# Editing a minibinder against Post-GPI attachment to proteins factor 3

The surface this minibinder covers is mostly helical, a long stretch of aliphatic and aromatic side chains with arginines toward one end. It belongs to Post-GPI attachment to proteins factor 3 from Oomycota, and the 63-residue binder meets it with two helices and the loops at its ends. All structures and binding outcomes here are predictions from modeled interfaces, not measurements.

Target: MKRTTTTTRATPHAGGSTADNEMHPILPPQYSARLFRSSFTTSLSVAMASYHRLWLCAALALMVLATSLNYWRHPVRGWRRNVDMAAVFMGMSHHIYYSSYVTDRTYQAFYLLLVAKTMYCYSRARKAHCKNTSSAWHCTMHIIGNIANMLLYTGLGGAV

Starting binder: MPPFHGPFGKAIKALLALPLKYFKEEFMAQKKLYEFLKNNPNPDSPEDKEKLKELEEDVAFTF

Each variant makes one edit to the reference, the best binder so far, and is compared with it.

## A60→E

What does a glutamate do in the binder's second helix, where A60 rests on target R126 and hydrogen-bonds through its backbone to R81? The variant is predicted to bind more tightly and becomes the reference. E60 touches target I26, while binder E56 gains a salt bridge to target R77 and binder Y22 reaches target R126. The benefit may come through these neighbors.

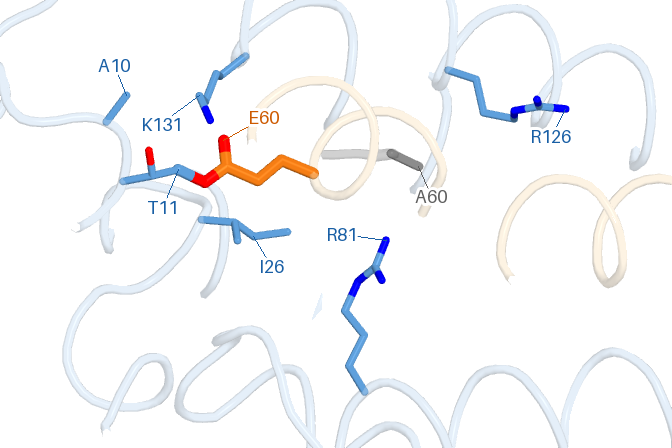
A60→E near target I26, R81, R126 and K131, with the old side chain gray, the new one orange and target residues blue. Throughout, dashed lines are the polar contacts of just the one model drawn; the text goes by what most predictions agree on, which may be fewer bonds.

## L15→I

Can an isomer stand in for binder L15, which nestles against target I96, L112, V115 and A116? The swap gives a predicted loss. I15 keeps all of these but A116, probably because branching nearer the backbone changes its reach.

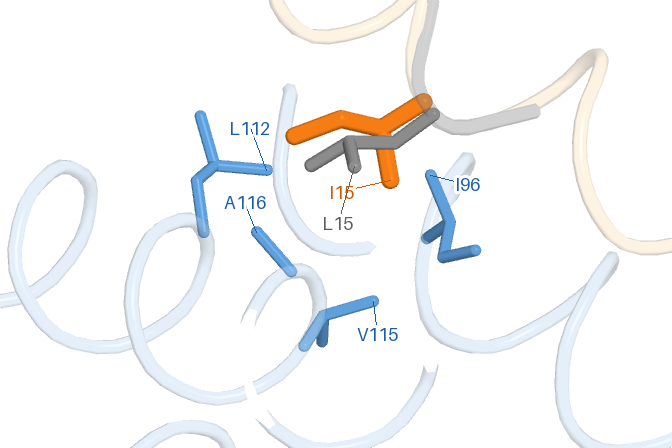
L15→I among target I96, L112, V115 and A116.

## T62→F

How does a ring fare at binder T62, whose backbone hydrogen-bonds to target Y122? Predicted binding weakens. F62 lies against target V88 and Y122 and makes a backbone hydrogen bond to H138, but binder F63 leaves target R81 and M85. The adjacent rings may compete for room.

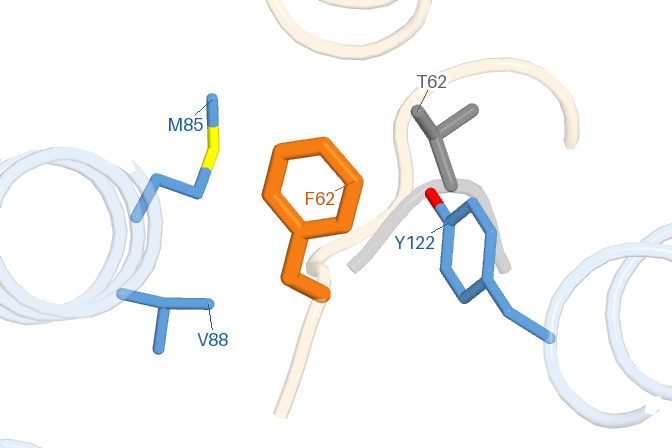
T62→F by target M85, V88 and Y122, with the old binder laid onto the new pose.

## P2→Q

Binder P2 sits against target Y97, S100 and Y101, so what happens with glutamine there? The variant is expected to bind more weakly. Q2 finds no lasting partner, and the salt bridge from binder E56 to target R77 disappears. Proline's rigid ring plausibly suits the flat tyrosines better than a flexible polar chain does.

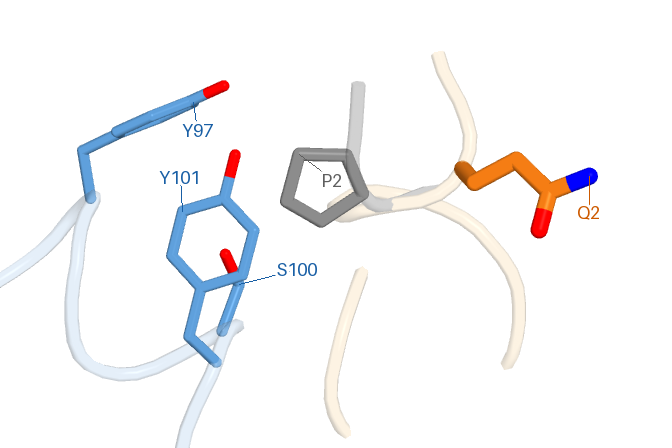
P2→Q beside target Y97, S100 and Y101.

## F61→E

What if binder F61, which only grazes target R126, becomes acidic? Predicted binding is about the same, and the reference keeps F61. E61 makes no stable contact despite the nearby arginine, suggesting that this position contributes little in the current pose.

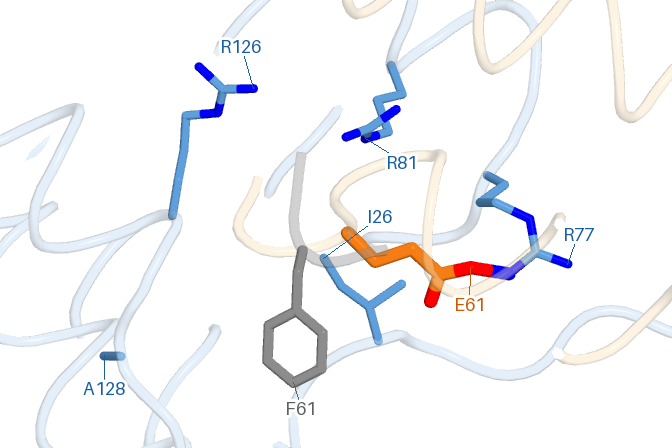
F61→E with target I26, R77, R81 and R126.

## L33→F

Binder L33 just brushes target R77, so what does the larger phenylalanine do? It brings a predicted loss. F33 does settle against R77, but the pose shifts, breaking binder E56's salt bridge to that arginine and binder V59's backbone hydrogen bond to target R81. The new packing seems a poor trade for those polar links.

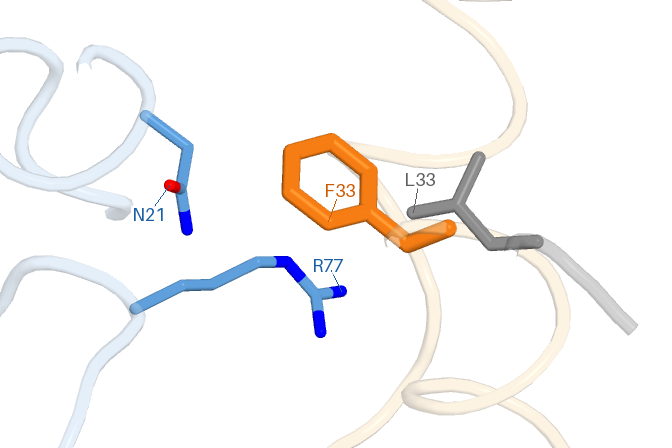
L33→F near target N21 and R77.

## F23→W

Is there room for tryptophan where binder F23 meets target A86 and F89? The predicted loss is large. The variant cannot be placed reliably on the target, so its contacts are unknown. The bigger double ring may keep the first helix from seating.

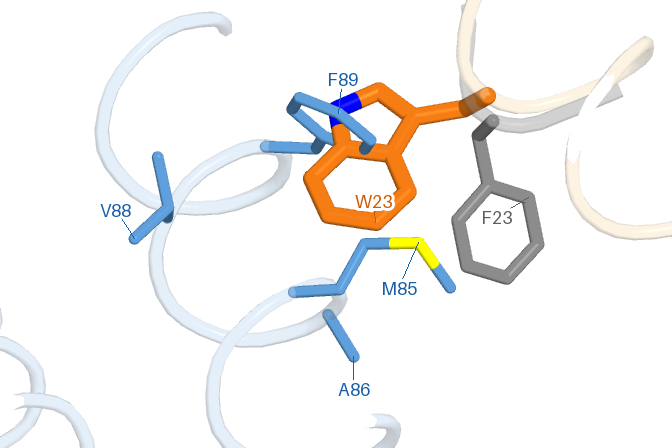
F23→W by target M85, A86, V88 and F89, with the variant laid onto the earlier design's pose.

## Y22→L

Can leucine do the work of binder Y22, which spans target F89, M119, Y122 and R126? This variant is predicted to bind far more weakly, and no trustworthy arrangement of the complex emerges. Leucine is hydrophobic too, but presumably lacks the length and flat face to bridge those residues.

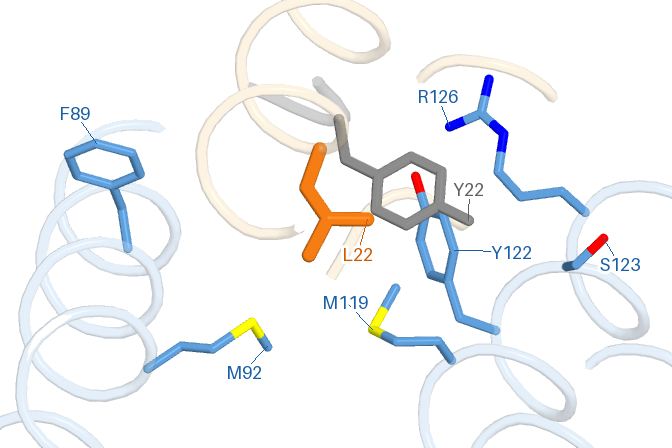
Y22→L among target F89, M119, Y122 and R126.

## M1→I

Does isoleucine make a difference at binder M1, which leans on target Y97? Modeled binding is weaker. I1 still touches Y97, while the distant salt bridge between binder E56 and target R77 is lost. The local contacts do not explain the result.

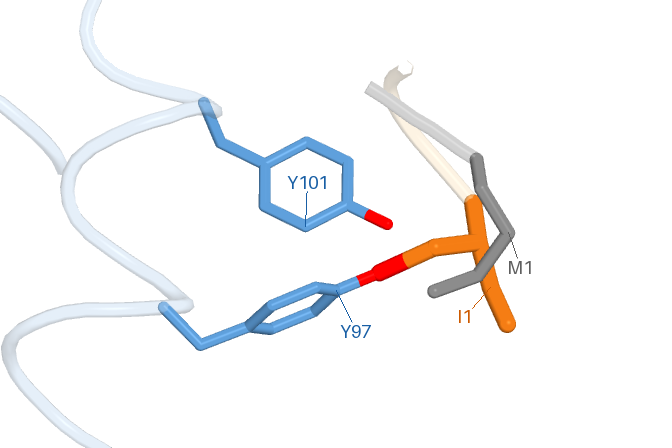
M1→I beside target Y97 and Y101.

## Y34→D

What can aspartate change at binder Y34, which has no consistent contact with the target? The result is a predicted gain, and D34 is carried forward. It forms a salt bridge with target R77, and the pose shifts, bringing binder L15, L16 and L20 onto target M119, Y97 and F89 respectively, though some other contacts go. Pairing opposite charges probably helps, as may the reseated helix.

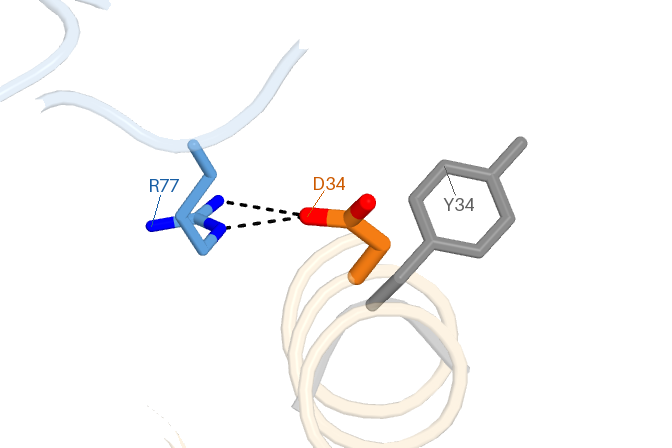
Y34→D and target R77, with the old binder laid onto the new pose.

## F61→Y

With binder F61 now lying on target Y122, A125 and R126, what does an added hydroxyl do? Predicted binding falls sharply. Y61 keeps A125 and R126, leaves Y122 and hydrogen-bonds to target S134, while binder L15 and F63 lose target M119 and T118 respectively. Accommodating the hydroxyl may disturb the tail, though these changes hardly explain so large a loss.

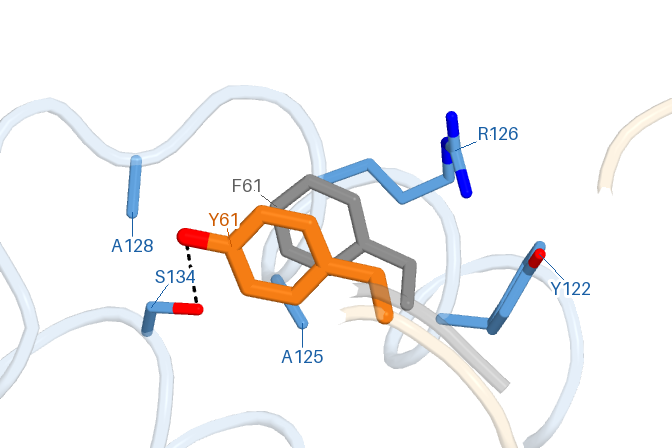
F61→Y near target Y122, A125, R126 and S134.

## L20→F

Binder L20 touches target F89, so how does ring against ring compare? The variant is predicted to bind more weakly. F20 gains no new partner, binder F23 comes off target A86, and binder E25 loses its salt bridge to target R126. The extra bulk may nudge the helix out of place.

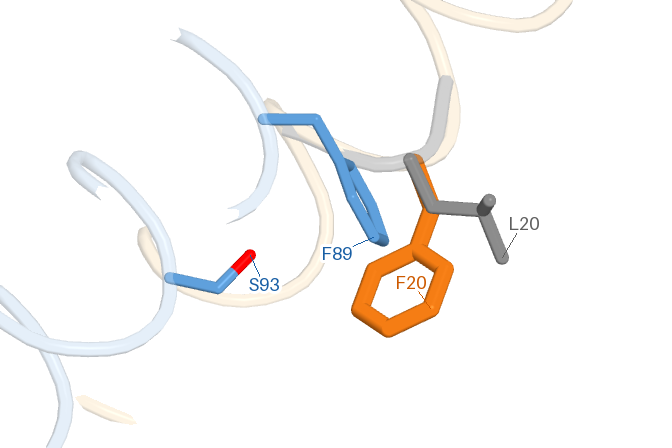
L20→F beside target F89 and S93.

## E26→G

Binder E26 contacts target M85 and hydrogen-bonds to Y122 and, through its backbone, to R81. What happens without its side chain? The glycine variant is predicted to bind more tightly and takes over as the reference. G26 retains only the backbone bond, and binder F8 gains target L112. A side chain here may cost more in crowding, or in burying a charge, than its contacts repay.

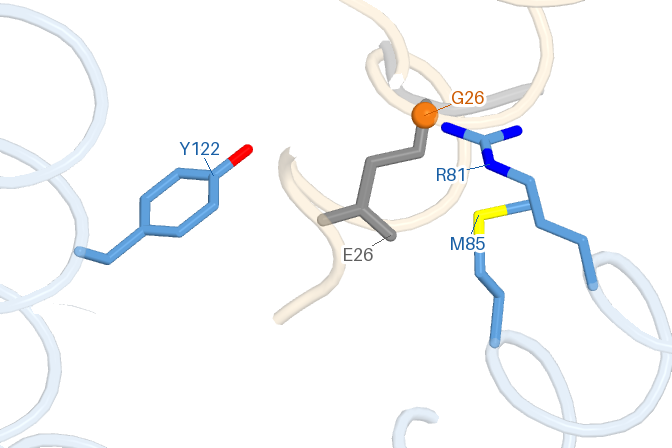
E26→G with target R81, M85 and Y122.

## G26→L

How about a nonpolar side chain at binder G26, currently linked only to target R81 by its backbone? Leucine gives a predicted loss. It keeps that bond and reaches target M85 and Y122, but binder E25's salt bridge to target R126 breaks and binder T62 changes partners. With glutamate and leucine both behind glycine, limited space is a likelier explanation than charge alone.

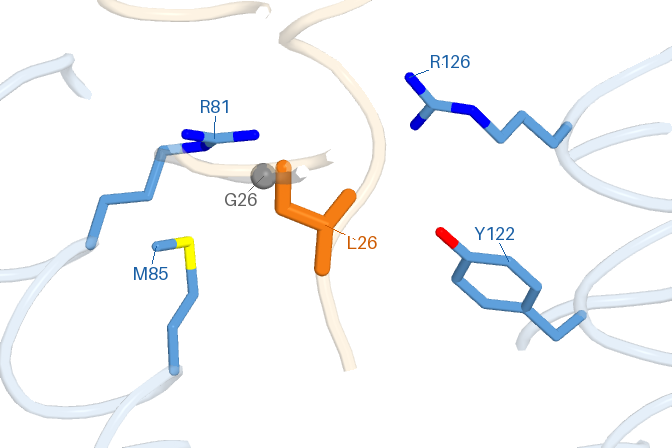
G26→L with target R81, M85, Y122 and R126.

## P3→S

What follows when serine replaces binder P3, which rests on target Y97? Binding is expected to weaken. S3 has no steady hold on the target, although binder F4 picks up target S100. As at position 2, proline probably offers both stiffness and a nonpolar face for the tyrosine.

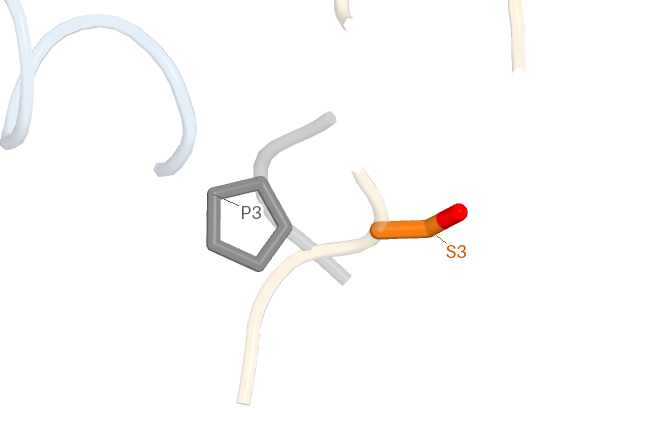
P3→S, with the old binder laid onto the new pose.

## V59→L

Binder V59 touches target I26 and makes a backbone hydrogen bond to R81. Does one more carbon matter? Leucine is computed to bind more weakly. L59 lies against target I26, R77 and R81, but the backbone bond goes, as does binder Q30's hydrogen bond to R81. The longer side chain appears to displace that arginine's polar partners.

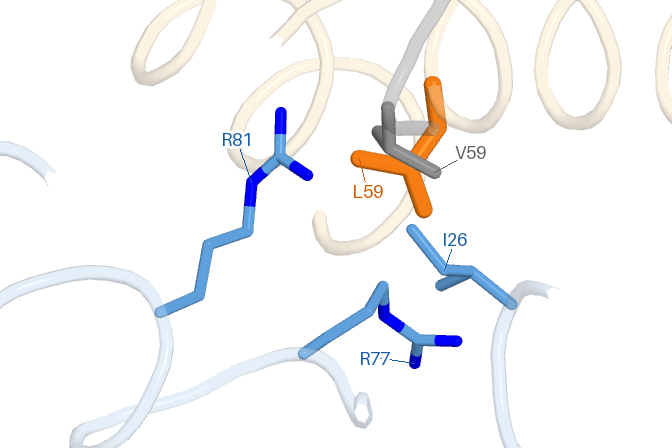
V59→L among target I26, R77 and R81.

## P19→Y

What does tyrosine offer at binder P19, set against target F89, M92 and I96? Predicted binding is essentially unchanged, so P19 stays. Y19 contacts target V88, F89, M92 and M119 and hydrogen-bonds to the F89 backbone, while binder F8, L15 and L16 each give up some packing. The gains and losses may cancel.

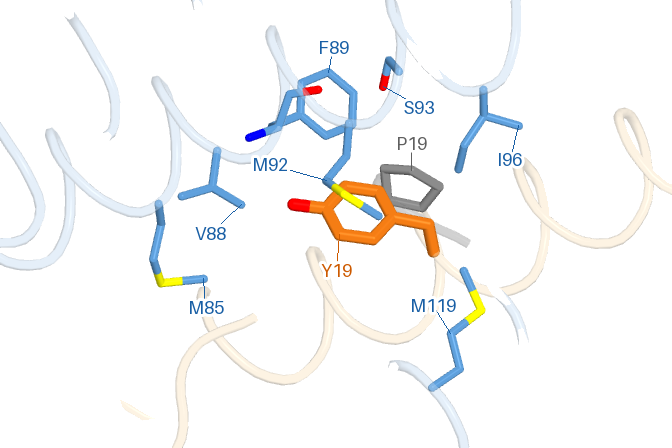
P19→Y among target V88, F89, M92, I96 and M119.

## L33→K

Binder L33 now sits against target R77, so how does lysine fare there? The outcome is a large predicted loss. K33 puts a positive charge close to the arginine that binder D34 pairs with, making repulsion the likely cause.

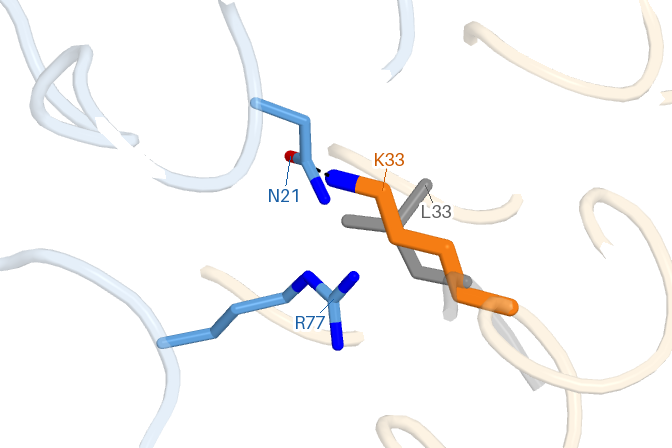
L33→K near target N21 and R77.

## What this target wants from a binder

The best design combines Y34→D/E26→G/A60→E. It is predicted to bind far more tightly than the start, and its interface is modeled with confidence.

Final binder: MPPFHGPFGKAIKALLALPLKYFKEGFMAQKKLDEFLKNNPNPDSPEDKEKLKELEEDVEFTF

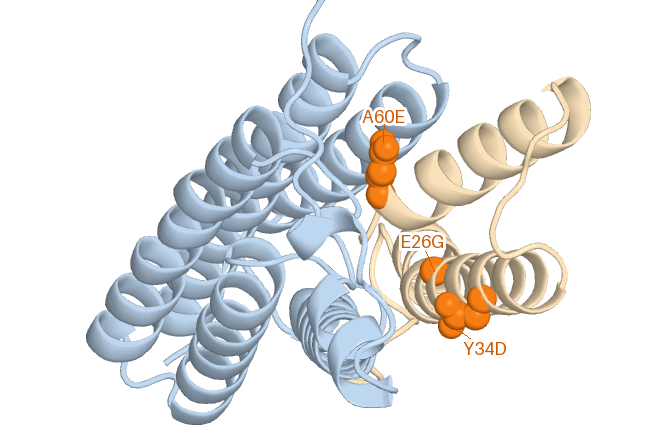
The final complex, with the target pale blue, the binder pale orange and side chains that differ from the start as orange spheres.

The predictions favor a hydrophobic stripe of binder F8, I12, L15, L16, P19 and L20 over the target surface around F89, I96 and L112. Binder Y22 and F23 look especially sensitive to shape, while position 19 accepts proline or tyrosine. At the binder's ends, prolines are favored near target Y97, and F61 and F63 cover the area around target R126 and Y122.

Near target R77 and R81, the preference turns polar. The models favor aspartate at binder position 34, glutamate at 60, which finally pairs with target K131, and glycine at 26. They also favor preserving binder Q30's hydrogen bonds and binder E25's salt bridge to target R126.

The predictions argue against a positive charge at binder position 33, leucine at 22, tryptophan at 23 and tyrosine at 61. They also disfavor extra bulk at 20, 26, 33, 59 and 62, where the larger side chains come with lost contacts elsewhere.